Fitting a nanobody to an acidic edge of a STAS/SEC14 domain

A surface that sets carboxylates beside hydrophobic side chains and exposed backbone is a difficult one to cover, because every polar group taken out of water needs a new partner. The STAS/SEC14 domain-containing protein of Chloroherpeton thalassium posed this problem at a site where a short strand ran into an acidic loop, next to a proline-rich stretch. All structures and outcomes described here came from computation, not experiment.

Target sequence: MNSKYLMSENNQPETRFNITPDEKHLYLQIRVFQPITNDLVIHLVRAIVQTSRSHKLQKQLLDLRGIKQLQKSYQLYDPIHHGLMNFRALFKFQIAIVVSPSETPPDFIQTIFVKNGMNIKLFEDEAEALTWLDINS

Starting nanobody (VHH) sequence: DVQLVESGGGVVQPGGSLRLSCVASGYPVSSFSMGWYRQAPGKEREKVAHIYITGSISYADSAKGRFTISRDESKNTVYLQMNSLRPEDTAAYYCRAFASDKYKVYWGQGTLVTVSS

Folding the sequences together gives this model.
């Protein structure tokens, strides 16, 4: 059995997020357990690219349900200043992001990622997200 | 354009019942992730009940067993049936809807519920 296994930069087990292929190996399941910081985003993107290549999967379900104050966590993120656009593989990905219902939508996704040409969409329903990824065919 | 219009609020005695309606226009309710929120004076707005596109339902602890959310696609309406009402249920109740392809949360203007003896 192939173990999904993520190590931090200091060779310690990654505890901030988890990336696993789904049972049928059609997409990556990504769950984040801590508030979104610039450091977390950089490490998460690196891990997604690495895992995507290892499993040959370009569709991703990013589960952000349960992260408190999600909108405030993104206030200072700038993908140009953090070099996120240097990961050309991101532009081949289809990423469905699932969030809990909140008072206002986290609009950072449209402003930062969609306007920069990434194929990303926000959902409050996991099943709707999987349909958009064309997984439940 | 999407619009949400709530109705059904009013004044009721403790133990009474009310049914709130949220009529949507400009988008089918079956494609919204929809819910009811409430805000009492001086307090933050809080979730009461939510119905997902799949039909899955979530309730706040304060609403469980007393409130029922439902959806009627033929009338493009979401309902909140509120039973066994208590004075602490007194608030403005707001319908909320989210549609993924619009990247927008929509709010109604609210309907007032007052539970008083």
């Amino acid at each position: 059995m192939n173990s999904k296994y993520l190590m931090s930069e200091n060779n310690q087990p990654e505890t901030r997020f988890n990336i696993t292929p789904d049972e049928k190996h059609l997409y990556l399941q990504i769950r984040v357990f801590q508030p979104i910081t610039n450091d977390l985003v950089i490490h998460l993107v690196r891990a997604i690219v690495q895992t995507s290549r290892s499993h040959k999967l370009q569709k991703q379900l990013l589960d952000l349900r349960g992260i408190k104050q999600l909108q405030k966590s993104y206030q200072l993120y700038d993908p140009i200043h953090h070099g996120l656009m240097n990961f050309r593989a991101l532009f081949k990905f289809q990423i469905a992001i699932v969030v809990s219902p909140s008072e206002t939508p986290p609009d950072f996704i449209q402003t930062i990622f969609v306007k920069n040409g990434m194929n990303i969409k926000l959902f409050e329903d996991e099943a709707e997200a999987l349909t958009w990824l064309d997984i439940n065919s | 354009d999407v619009q949400l219009v709530e109705s059904g609020g009013g004044v009721v005695q403790p133990g009474g019942s009310l049914r709130l309606s949220c009529v949507a226009s400009g988008y089918p309710v079956s494609s919204f992730s929809m819910g009811w929120y409430r805000q009492a004076p001086g307090k933050e707005r809080e979730k009461v009940a939510h119905i997902y596109i799949t039909g899955s339902i979530s309730y706040a602890d304060s609403a469980k067993g007393r409130f029922t959310i439902s959806r009627d696609e033929s009338k493009n309406t979401v309902y909140l049936q509120m039973n066994s009402l208590r004075p602490e249920d007194t608030a403005a109740y707001y319908c909320r809807a989210f549609a993924s392809d619009k990247y927008k949360v929509y709010w109604g203007q609210g309907t007032l519920v007052t539970v008083s003896s």

Residues were numbered sequentially along each chain, without an antibody numbering scheme. Mutations were always in the binder, and each mutant was made from and compared with the running best, initially the starting design.

The first mutant carried S100N and D101L in CDR3. S100 had hydrogen-bonded to the backbone of target L122 and rested against F123, while binder D101 only grazed target K121. Following these mutations, the binder was predicted to bind far less tightly. No reliable complex emerged. Asparagine may have been too large for a position so near the strand, although the leucine could also have been responsible.

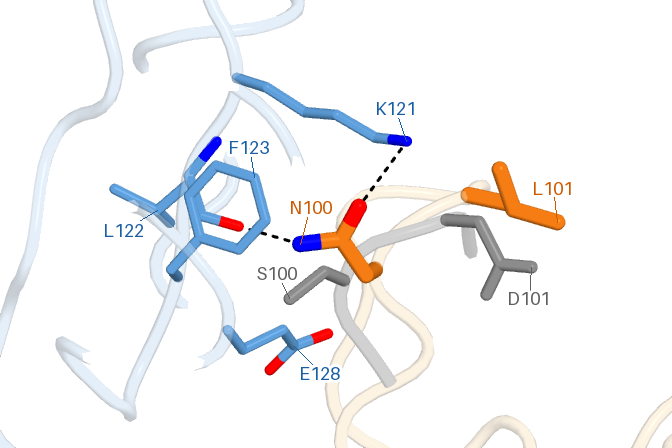
S100N and D101L near target K121, L122, F123 and E128, with old side chains in gray, new ones in orange and target residues in blue. These views use one predicted model apiece and draw its polar contacts as dashes; only those that persist from model to model count as bonds in the text.

The second mutant combined R96Y and Y103T, also in CDR3. R96 had formed a salt bridge with target E124, lain against P101 and hydrogen-bonded to the S102 backbone; Y103 had covered target I109, Q110 and L122. The modelled interaction suffered severely, and the binder could not be placed with confidence. Tyrosine lacked arginine's charge and threonine lacked tyrosine's reach, so either loss might have mattered.

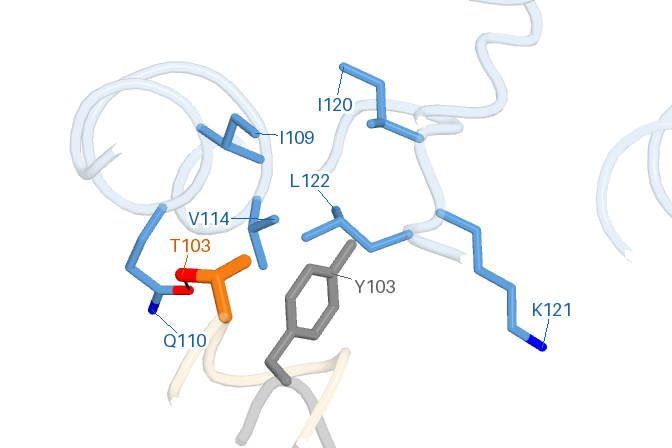
Y103T beside target I109, Q110, V114 and L122.

S33L was next paired with R96H. Both original residues had engaged target E124, S33 of CDR1 by a hydrogen bond and R96 by its salt bridge. The computed verdict was a greatly impaired binder, with no dependable pose. Leucine could not donate a hydrogen bond, and histidine is short and mostly neutral, so the carboxylate was probably left poorly satisfied.

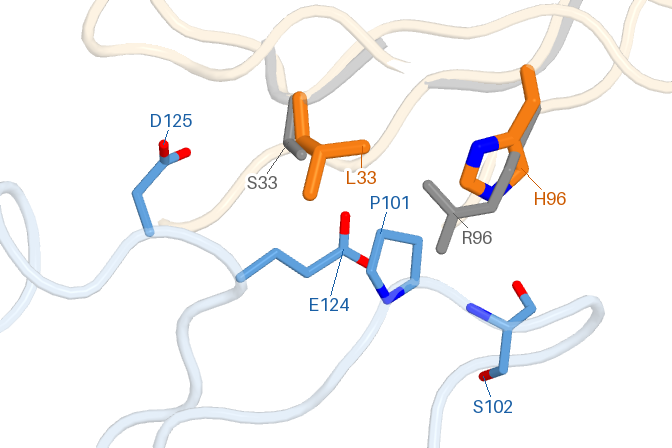
R96H and S33L laid onto the earlier design's pose, near target P101, S102, E124 and D125.

The fourth mutant carried S31R and I53V. S31 had made no lasting target contact, whereas I53 in CDR2 had lain against target D125 and hydrogen-bonded to it through its own backbone. Compared with the running best, the pair was predicted to enhance affinity, and both mutations were carried forward. V53 now rested on target E128, without the D125 bond in this model, and binder Y103 reached target V114. R31 stayed clear of the target. A smaller residue at 53 or added positive charge near an acidic surface might have helped, but the two were not separated.

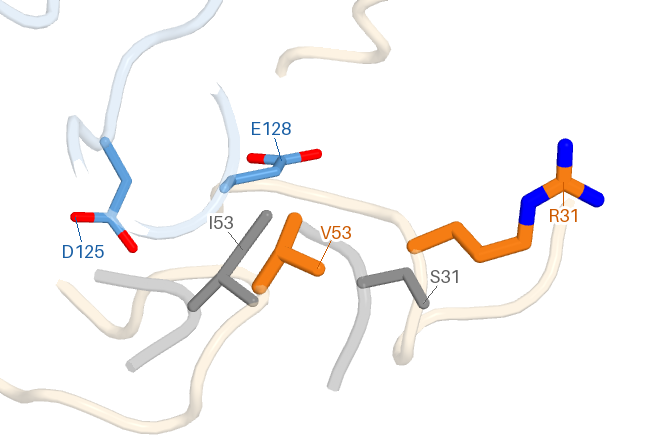
I53V and S31R with target D125 and E128.

S100G and Y103L followed. S100 had leaned on target F123, while Y103 had touched target Q110, V114, K121 and L122 and hydrogen-bonded to the backbone of I120 and K121. The mutant was expected to bind less tightly. G100 only brushed the strand, and L103 retained Q110 and L122 but made no hydrogen bonds. Losing a polar partner for the target backbone was a plausible cause, though the glycine's share was unknown.

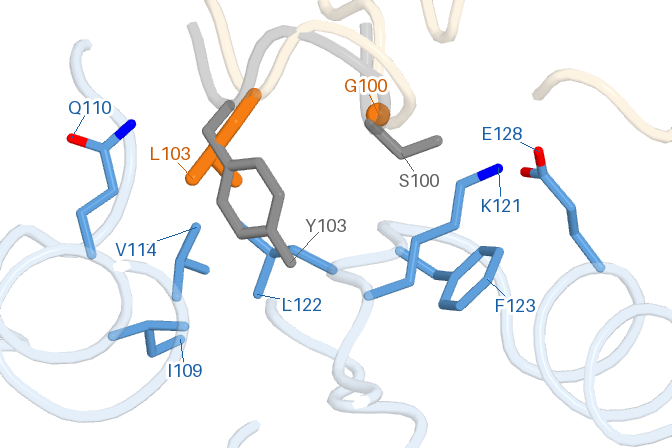
Y103L and S100G among target Q110, V114, K121, L122 and F123.

The sixth mutant joined Y52R to S100N. Y52 in CDR2 had spanned target P101, E124 and D125, and S100 had touched F123. The predicted interaction suffered heavily, leaving no credible arrangement of the chains. Arginine might have suited the acids, but it removed an aromatic face of the kind that stacks well on proline. The recurrence of S100N also kept that mutation under suspicion.

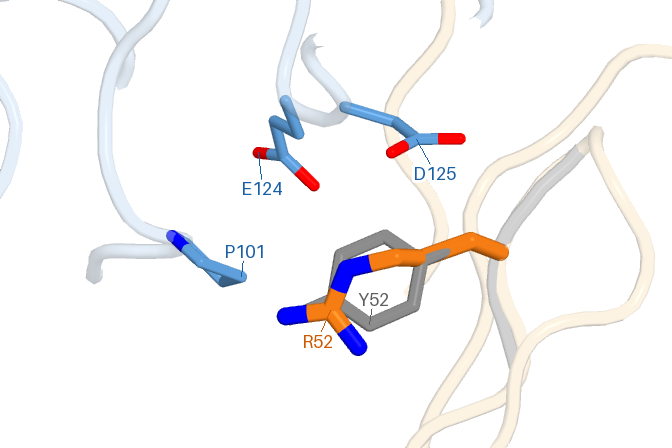
Y52R laid onto the earlier design's pose, beside target P101, E124 and D125.

In the seventh mutant, T54I accompanied R96T. T54 had hydrogen-bonded to target D125 and touched A127, and R96 still bridged to E124. The prediction was again a greatly impaired binder that found no settled pose. Each mutation withdrew a partner from a target carboxylate, which probably made the acidic loop costly to cover.

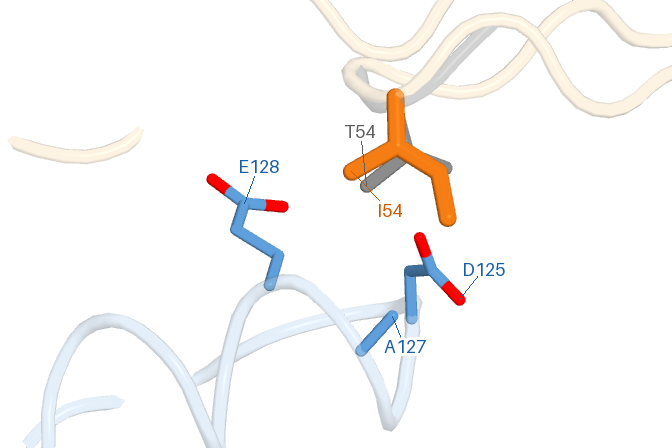
T54I laid onto the earlier design's pose, near target D125, A127 and E128.

K102R and Y103Q were then introduced together. Binder K102 had no steady contact, while Y103 lay across target Q110, V114, K121 and L122 and bonded to the strand backbone. The pair was predicted to enhance affinity and entered the running best. R102 remained off the target. Q103 kept all those neighbours except V114 and hydrogen-bonded to the L122 backbone. Elsewhere, binder Y37 engaged target S102, and binder S100 bonded to target E128. A flexible, neutral amide plausibly suited the strand edge, although the arginine might have contributed indirectly.

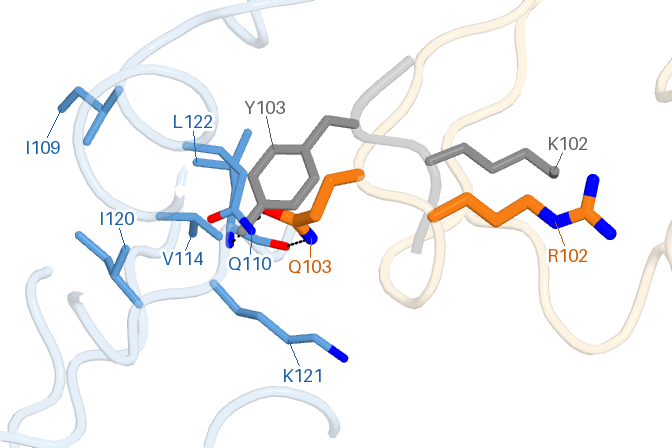
Y103Q and K102R with target Q110, V114, I120, K121 and L122.

The ninth mutant carried P28T and T54S. P28 had lain away from the interface, and T54 had hydrogen-bonded to target D125. The binder was predicted to bind about as tightly as the running best, which was retained. T28 made no steady contact, and S54 bonded to D125 through its own backbone, suggesting that the threonine methyl group was dispensable.

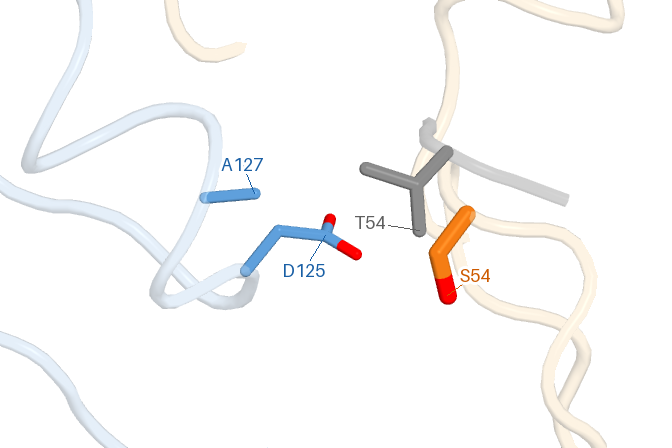
T54S beside target D125 and A127.

The tenth mutant combined S33T, T54S, R96F and S100I. S33 and R96 had held target E124, T54 had bonded to D125, and S100 had touched F123 and bonded to E128. The computed interaction suffered greatly, and no trustworthy pose remained. T54S had already been tolerated, so the lost salt bridge or crowding by the branched residues at 33 and 100 seemed likelier causes.

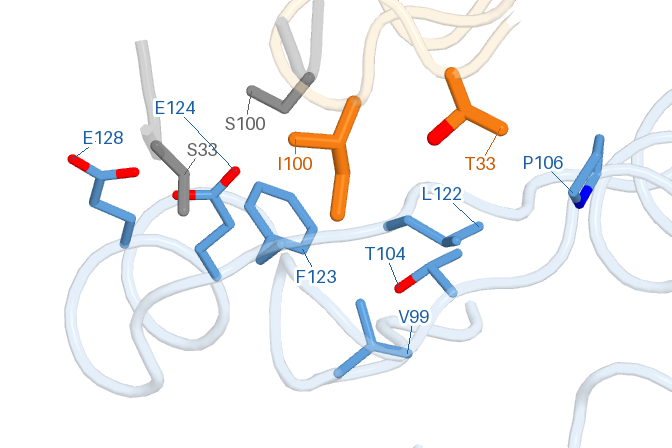
S100I and S33T near target L122, F123, E124 and E128.

R96I and Q103M came next. R96 had engaged target E124 and P101, and Q103 had bonded to the L122 backbone while touching Q110 and K121. The modelled verdict was a severely impaired binder whose position was uncertain. Methionine resembled glutamine in size but lacked its amide, and isoleucine offered E124 nothing, so both polar anchors had presumably been lost.

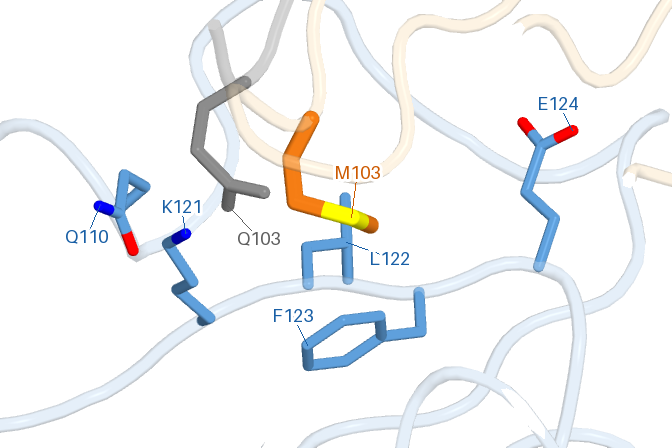
Q103M laid onto the earlier design's pose, with target Q110, K121, L122, F123 and E124.

The twelfth mutant carried M34Q, Y52F, T54R and Q103Y. M34 had no steady target contact, Y52 covered target P101, E124 and D125, T54 bonded to D125, and Q103 bonded to the L122 backbone. Together the mutations were predicted to reduce affinity. F52 kept the tyrosine's contacts, while R54 touched A127 and bonded to D125 through its backbone, without a salt bridge. Y103 bonded to the I120 backbone and kept K121 but lost Q110 and L122, and binder Y37 left target S102. The weaker hold at 103 may explain the result, although Q34, still off the target, could have disturbed the nanobody core.

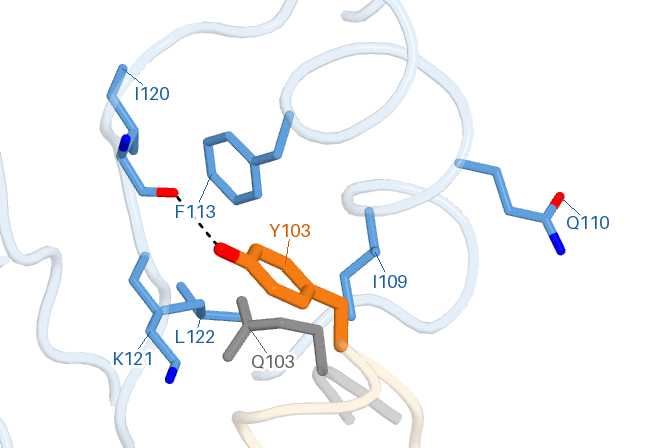
Q103Y among target I109, Q110, F113, I120, K121 and L122.

S33G, V53T, F98G and D101G were then combined. S33 had bonded to target E124, V53 had rested on E128, F98 had nestled among T104, L122, F123 and E124, and binder D101 had skimmed target K121. The binder was expected to bind much less tightly, and no convincing complex was obtained. Removing the F98 ring probably emptied the middle of the interface, while the glycines also cost the S33 hydroxyl and may have loosened the loops.

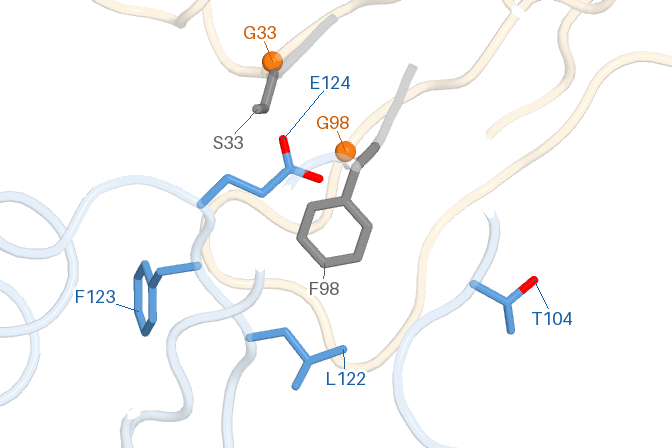
F98G and S33G with target T104, L122, F123 and E124.

The fourteenth mutant carried F32L, T54S, A99S and S100G. F32 and A99 had no lasting target contacts, T54 bonded to target D125, and S100 touched F123 and bonded to E128. The predicted interaction benefited, and all four mutations were kept. S54 bonded to D125 through both backbone and side chain, G100 barely met K121 and L122, and L32 and S99 stayed off the target. Binder Y37 lost target S102. These contacts did not fully explain the gain, and a change in loop shape was possible. Glycine was evidently acceptable at 100 here, which pointed towards Y103L as the earlier liability.

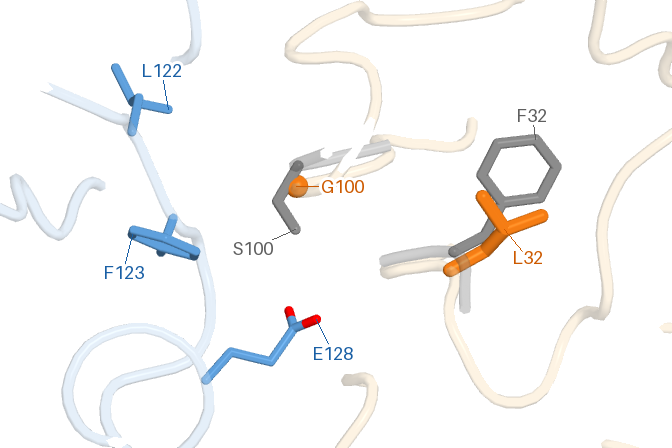
S100G and F32L near target L122, F123 and E128.

V53I and S54N followed. V53 had touched target E128 and now also bonded to D125 through its backbone, while S54 had bonded to D125 through backbone and side chain. The computed verdict was a roughly equivalent binder, and the running best stood. Both backbone bonds survived; I53 added contact with D125, whereas N54 lost the side-chain bond. This part of CDR2 appeared to rely largely on its main chain.

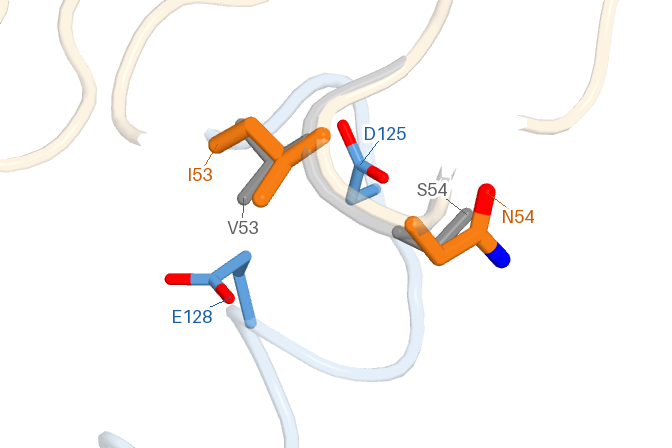
V53I and S54N beside target D125 and E128.

The sixteenth mutant combined S33T, Y52V, V53L and Q103E. S33, Y52 and V53 had lined target P101, E124, D125 and E128. Q103 had settled among target F108, I109, K121 and L122, bonding to the L122 backbone and, main chain to main chain, to F108. The set was predicted to reduce affinity sharply and yielded no reliable pose. Loss of the ring at 52 and a negative charge at 103 were both plausible causes, though neither was isolated.

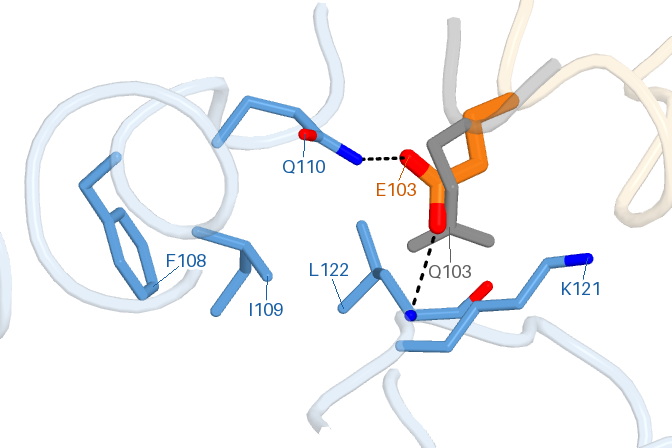
Q103E with target F108, I109, Q110, K121 and L122.

Q103E was also paired with Y52F, again replacing the glutamine between target F108 and L122 and the tyrosine over P101, E124 and D125. The binder was predicted to bind far less tightly. F52 preserved the tyrosine's contacts, but E103 abandoned the glutamine's site for a salt bridge with target K115, and binder D101 paired with target K121. Glutamate cannot donate a side-chain hydrogen bond to a backbone carbonyl, and the new salt bridges apparently did not compensate. A role for the missing tyrosine hydroxyl could not be excluded.

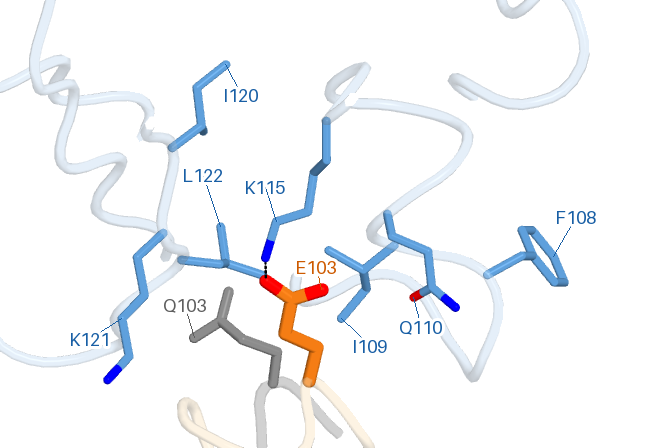
Q103E among target F108, I109, Q110, K115, K121 and L122.

The best design overall was therefore the fourteenth mutant, carrying S31R, F32L, I53V, T54S, A99S, S100G, K102R and Y103Q. Its modelled interface was confident, and it was predicted to bind far better than the starting design.

Final sequence: DVQLVESGGGVVQPGGSLRLSCVASGYPVSRLSMGWYRQAPGKEREKVAHIYVSGSISYADSAKGRFTISRDESKNTVYLQMNSLRPEDTAAYYCRAFSGDRQKVYWGQGTLVTVSS

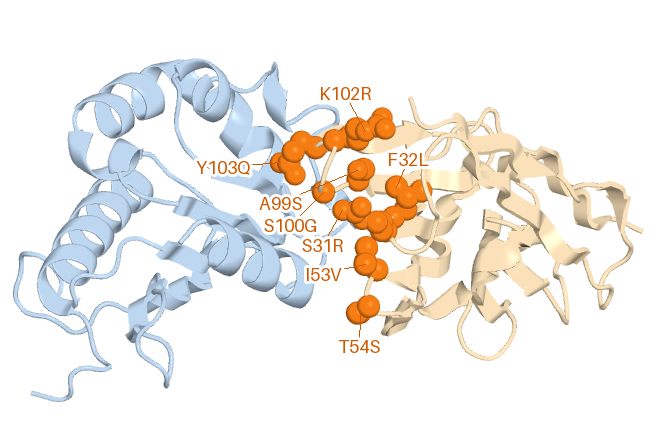
The final complex, with the target in pale blue, the binder in pale orange and side chains that differ from the start as orange spheres.

The predictions favored a binder that gave this target's acids and exposed backbone specific partners. Target E124 was served by arginine at binder 96 and serine at 33, and every mutant replacing either fared much worse, though always alongside other mutations. Target D125 was met by the backbone of binder 53 and 54, where valine or isoleucine and a small polar residue, respectively, were suitable. Aromatic rings supplied the packing, with binder Y52 joining H50 over target P101, and binder F98 lying on target L122 and F123. Neutral glutamine was favored at binder 103, against the target L122 backbone, while binder K104 and V105 extended the interface over target T104, P106 and D107. Binder 100 was best kept to glycine or serine. The models argued against stripping the charge from 96, removing the rings at 52 or 98, enlarging 33 or 100, and placing an acid or a purely hydrophobic side chain at 103.